# Minibinder variants against an archaeal 4-vinyl reductase domain protein

The binder covered a mixed surface of helices, strands and loops on its target, the 4-vinyl reductase (4VR) domain-containing protein of an Altiarchaeales archaeon. All structures and binding effects described here were computed, and none was measured at the bench.

Target sequence: MRQVCVYDLELIDIKNFFESMLGRSSHGLFYSIGQMIGRNIAREASHEHERFFEIVSKKIKERNFVEEIYFDNDTVTVFGSVEVHNSDHNTCDILRGILVIVYEFYRKSKNKLYCEEIECASVNGNKCVFKIEEDIV

Starting binder, 91 residues: LNLKERVIKKLFEVTEEWKDDLTKKEEKNVKEAAKEVAKEHVKVKDYKGKLRKEQMITHIVSKYLKKAGLSVLLTFLVANDFINAILEVDS

A model of the two together, with the target as the first chain:
């Protein structure tokens, strides 16, 4: 399997282009993209349940999505998300898509989950915080 | 009009604006999605901030519109208008 590389600013430009074309619904597009990426990461980590989040942390960092990531129950704290840029709204939609699938795999969830970004360094501060909940449907 | 009825009315107005780009079947499906979106939106209590509200509204709209049988692009365009309409009603 071959990896391809883009710069963080190229990723941001792609996301801004889709936002200019599709508006706020583009945020759901990137959430879905994150879920596709998250399936591959979660499958690779699923071979060792006790090391699942250790492996997930390694895989997410290897892909340069984050500088640091910390899992604590249903809360995920991230520093240096590649999706952070100065904005008036939360921006880490790919990452929260990755995280929702990671948690669905780990819990072997009967119900769909939802991942919400509750704090984002794009808006203020220096970290992103995500919350995993059961989906309302 | 209660909140649910105001949302339905607004989403039907959005659907009418798209009428010429939709088949009769697609228009019916989009109206059914609008009803489901409105039902679910009013059930969700206490968004804990404006930014979380937008994420949840986006999620609810996307979930139901993807079932309407529209093209991928048209789904996102109608979804954007639904999201903006709900945010306007709630403001």

Each mutant was built on, and compared with, the best design so far, called the incumbent. Replacements were carried forward only where stated.

## Q55E and A79L

Together, Q55E and A79L were predicted to impair binding severely. Binder Gln55, in helix 3, had rested against target Arg96 and hydrogen-bonded to target Tyr114 and Glu117, while Ala79 in helix 4 grazed target Ser25. The mutant could not be placed reliably, so charge repulsion and crowding remained only possible causes.

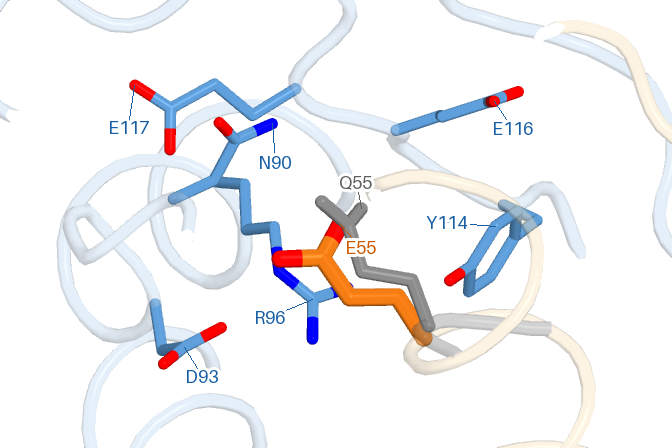
Q55E overlaid on the earlier pose, with the old side chain gray, the new one orange and target residues, including Arg96, Tyr114 and Glu117, blue. Here and below, any dashes link polar atoms that lie close in one sampled model; the text goes by what most predictions agree on, which may be fewer bonds.

## H59V

The H59V mutant was predicted to bind far worse. In binder helix 3, His59 had lain against target Tyr114 and hydrogen-bonded to target Asp135. Valine touched target Tyr31 and Tyr114 but offered no side-chain donor, suggesting that the bond to Asp135 mattered.

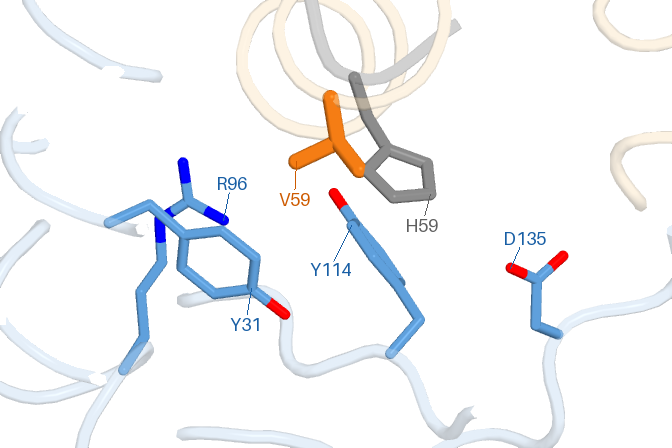
H59V with target Tyr31, Tyr114 and Asp135.

## H59W and F76T

Combining H59W with F76T was predicted to destabilize the complex greatly. Besides altering the partner of target Asp135, it removed the helix 4 ring that covered target Leu22, Ser25 and Leu29. No dependable bound arrangement emerged, and neither replacement could be blamed alone.

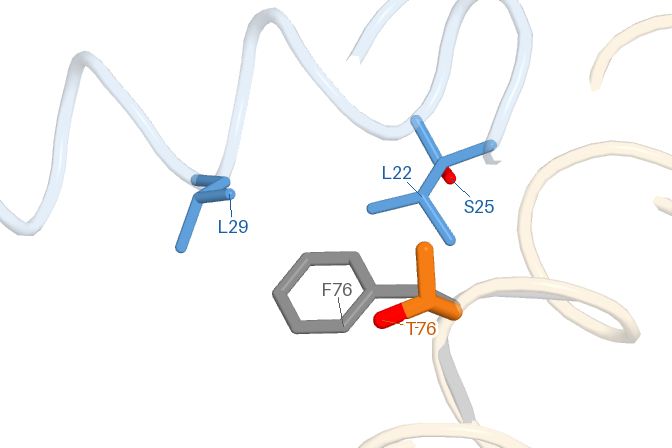
F76T overlaid on the earlier pose, with target Leu22, Ser25 and Leu29.

## L51A and F76M

L51A with F76M was predicted to diminish binding. Binder loop residue Leu51 had contacted target His89, Asn90 and Val123, whereas alanine only brushed Asn90. Methionine kept the partners of binder Phe76, so the cost may have come from lost loop packing, from trading a rigid ring for a flexible chain, or both.

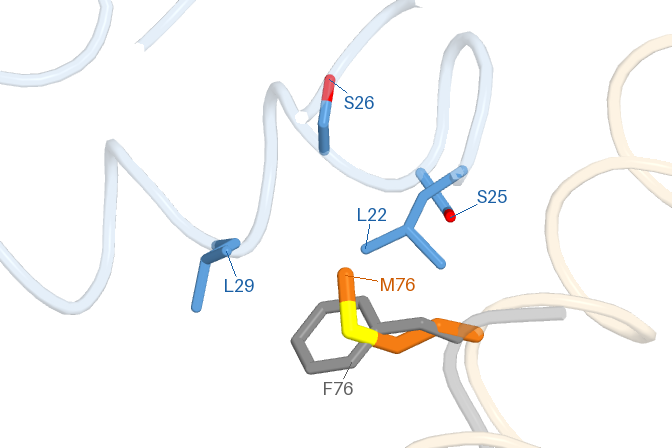
F76M beside target Leu22, Ser25 and Leu29.

## E40L

E40L was predicted to leave binding about unchanged. In binder helix 2, leucine leaned on target Val137 as glutamate had, and the added hydrophobicity brought no evident benefit.

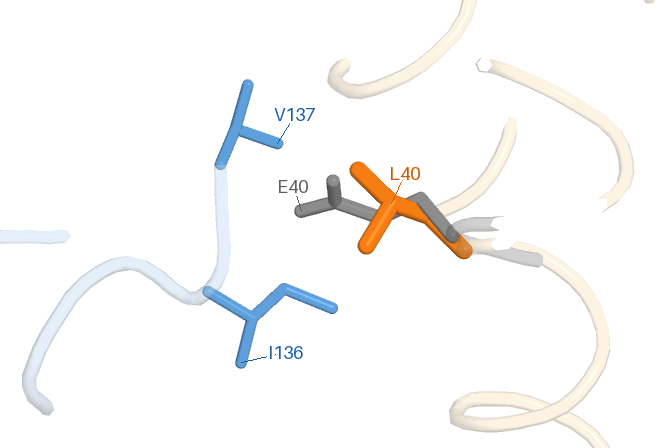
E40L near target Ile136 and Val137.

## R52K and N84D

The mutant carrying R52K and N84D was predicted to bind much worse. Binder loop residue Arg52 had formed salt bridges with target Glu116 and Glu133, and Asn84 in helix 4 had hydrogen-bonded to target Arg24. The mutant's placement was too uncertain to show what became of those interactions.

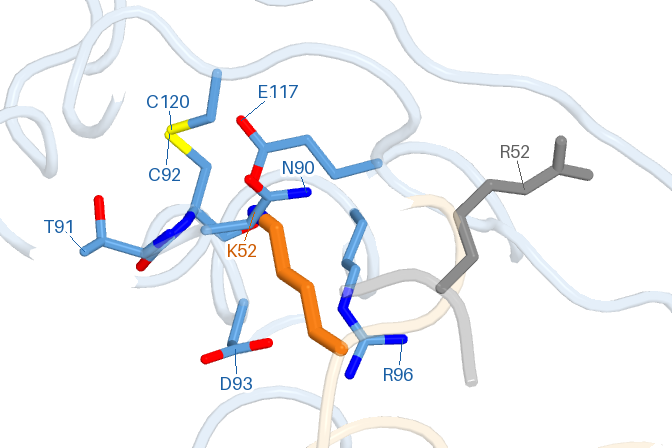
R52K overlaid on the earlier pose, with target Asp93, Arg96 and Glu117.

## R52K and K63H

Paired with K63H, R52K was predicted to make little difference. Binder Lys52 still touched target Glu116 but lost both salt bridges. In helix 3, His63 stayed against target Val137 without lysine's bridge to target Asp135. These ion pairs thus seemed dispensable, casting suspicion on N84D in the previous mutant.

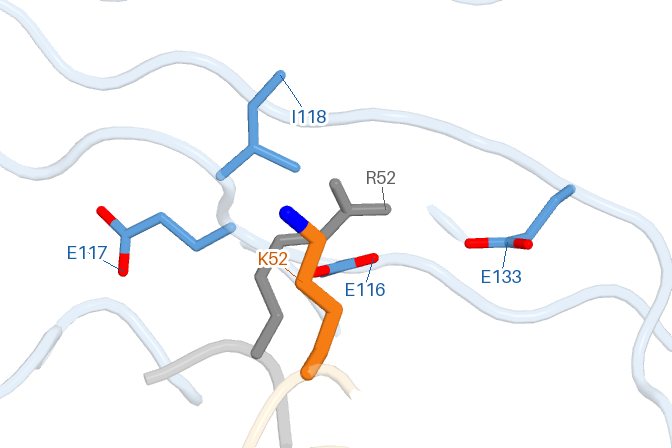
R52K with target Glu116, Ile118 and Glu133.

## K53S and F76Y

K53S plus F76Y was predicted to improve binding, and this mutant became the incumbent. In the binder loop, Ser53 hydrogen-bonded to target Glu116, where lysine had had no lasting partner. Binder Tyr76 preserved phenylalanine's contacts.

Elsewhere, binder Glu54 and Gln55 gained hydrogen bonds to target His27 and Arg96, respectively, while binder Glu40 left target Val137 and sat near the like-charged Asp135. The new bonds may explain the gain, but neither replacement was tested alone.

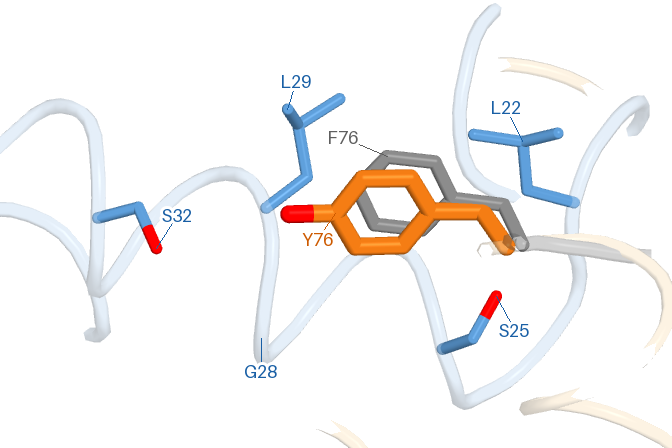
F76Y among target Leu22, Ser25, Leu29 and Ser32.

## N80Y and N84D

N80Y and N84D, both in helix 4, were predicted to diminish binding sharply. Binder Tyr80 lay along target Leu22, Gly23 and Arg24 but lost asparagine's hydrogen bond to the Arg24 backbone. Binder Asp84 formed a salt bridge with that arginine, which evidently did not rescue the pair. Neutral amides may fit this edge better.

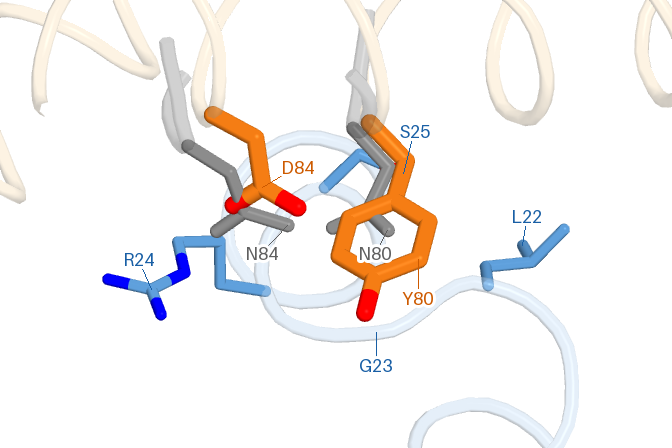
N80Y and N84D with target Leu22, Gly23 and Arg24.

## Y76S

Y76S was predicted to impair binding. Binder Ser76 retained the backbone hydrogen bond to target Ser25 and contact with target Leu22, but no longer nestled against Ser25 or Leu29. This largely nonpolar patch appeared to need a broader side chain.

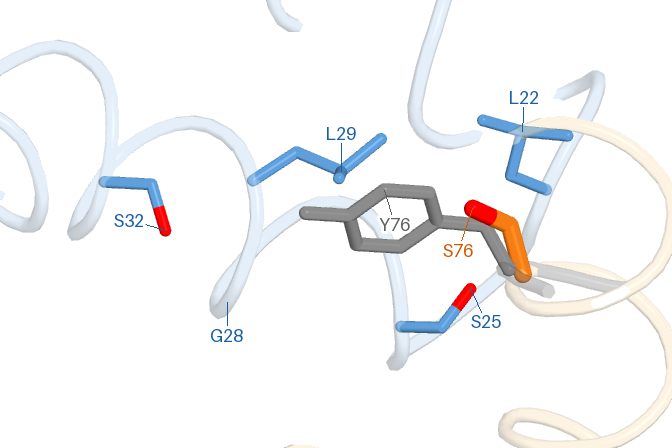
Y76S beside target Leu22, Ser25 and Leu29.

## Y47K and H59Y

With Y47K and H59Y, the mutant was predicted to bind about as well as the incumbent. Position 47 in binder helix 2 had no persistent contact before or after. Binder Tyr59 kept histidine's interactions with target Tyr114 and Asp135 and also reached target Tyr31, consistent with a preference for a ring bearing a well-placed donor.

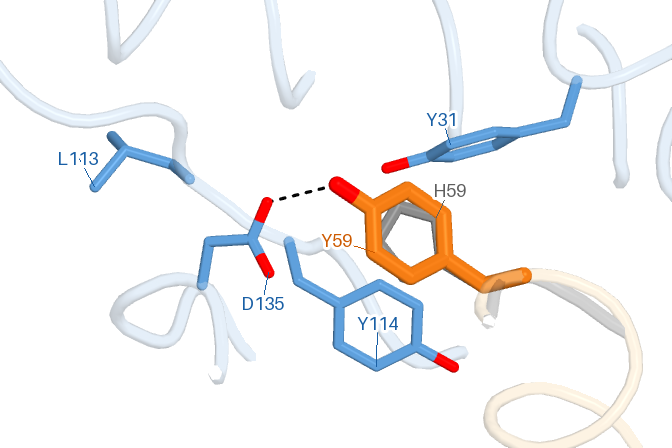
H59Y with target Tyr31, Tyr114 and Asp135.

## E36K

The charge reversal E36K was predicted to have no appreciable effect. Neither side chain at this position in binder helix 2 engaged the target consistently.

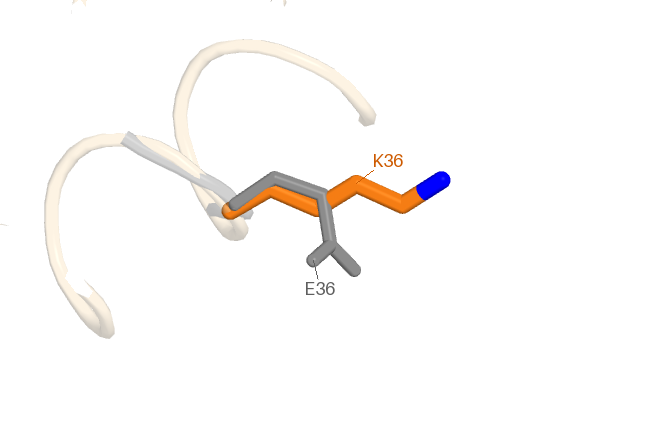
E36K, with no target residue near enough to draw.

## S62E

S62E was predicted neither to improve nor to impair binding. Ser62 in binder helix 3 had skimmed target Gly28. The longer glutamate also reached target Ser25 and Leu29, but only lightly, and found no charged partner.

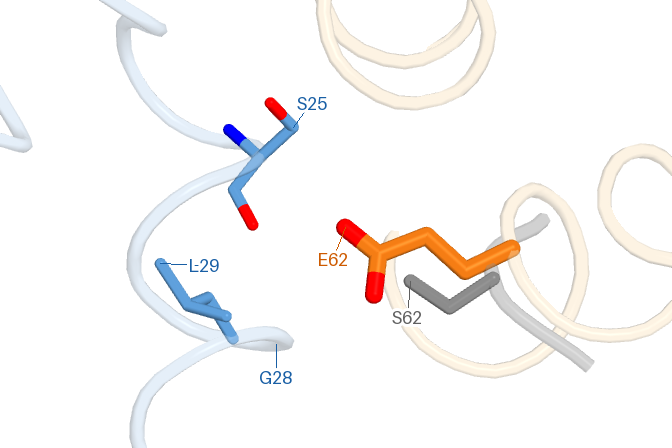
S62E near target Ser25, Gly28 and Leu29.

## K66N and I83N

K66N with I83N was predicted to destabilize the complex severely. Lys66 in binder helix 3 had hydrogen-bonded to target Ser32, and Ile83 in helix 4 had pressed against target Arg24 and Ser25. Asparagine may have been too short for the first role or too polar for the second, but no trustworthy pose was available to check.

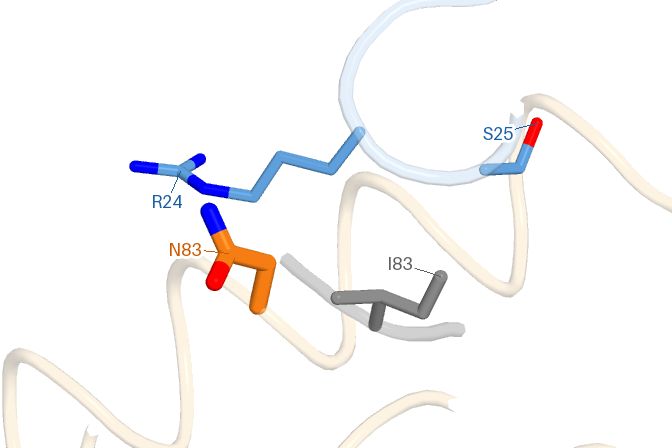
I83N overlaid on the earlier pose, with target Arg24 and Ser25.

## E54D

Predicted binding held steady with E54D. In binder helix 3, the shorter aspartate kept the salt bridge to target Arg24 while giving up packing against it and a hydrogen bond to target His27. Charge seemed to matter more than length.

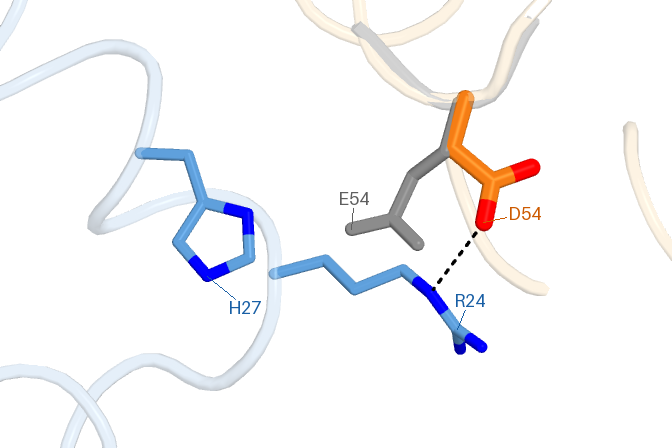
E54D with target Arg24 and His27.

## E40N

E40N was predicted to boost binding and was carried forward. Binder Asn40 settled against target Val137, and the like-charge approach to target Asp135 disappeared. Binder Lys43 and Lys63 gained hydrogen bonds to the backbone of target Ile136 and Val137, respectively, and binder Ile60 met Val137.

Relieved repulsion may have let the target's tail settle closer. However, leucine had also removed the charge without benefit in an earlier incumbent, so asparagine's polarity or the changed background probably contributed.

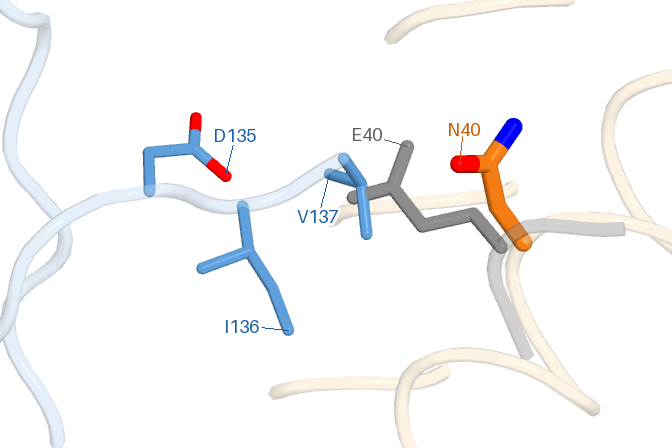
E40N beside target Asp135, Ile136 and Val137.

## R52P and T58V

R52P with T58V was predicted to stabilize the complex, and both were kept. Binder Arg52 had by then no steady partner, and proline gained none. In helix 3, Val58 added a faint touch on target His27 to threonine's marginal contacts with target Arg24 and Gly28. Binder Lys48 also gained a salt bridge to target Glu133. Contacts at the replaced positions explained little, though proline may have stiffened the loop.

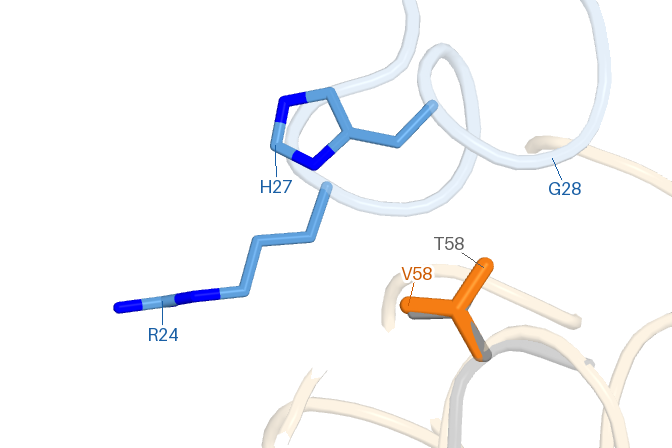
T58V near target Arg24, His27 and Gly28.

## K53S, F76Y, E40N, R52P and T58V combined

The best design overall carried these five replacements. It was predicted to bind far better than the start, with a confidently modelled interface.

Final sequence: LNLKERVIKKLFEVTEEWKDDLTKKEEKNVKEAAKEVAKNHVKVKDYKGKLPSEQMIVHIVSKYLKKAGLSVLLTYLVANDFINAILEVDS

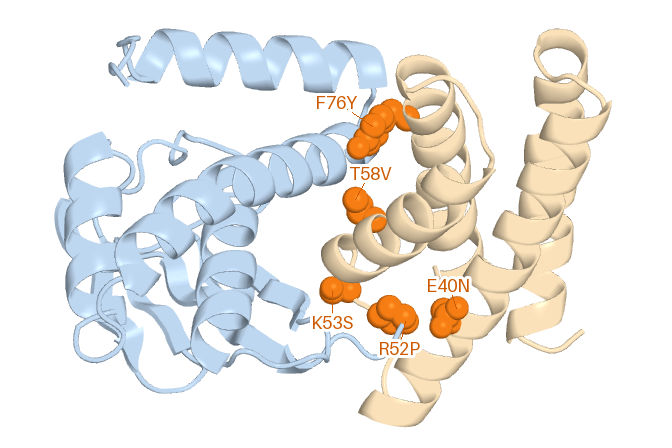
The final complex, with the target pale blue, the binder pale orange and side chains differing from the start as orange spheres.

Along the target's helical face, the predictions favored an aromatic ring at binder position 76, covering target Leu22 and Leu29. Around target Arg24, they favored an acid at binder position 54 and, judging only from paired replacements, asparagines at 80 and 84 and a hydrophobic residue at 83.

Along the target's strands and tail, they favored histidine or tyrosine at binder position 59, spanning target Tyr114 and Asp135, and neutral asparagine at binder position 40. Binder Gln55, Ser53, Pro52 and Val58 belonged to the preferred combination, although their separate contributions were unresolved.

The predictions argued most directly against small side chains at binder positions 59 and 76. They also advised caution with new acids at binder positions 55 and 84, even where a salt bridge could form.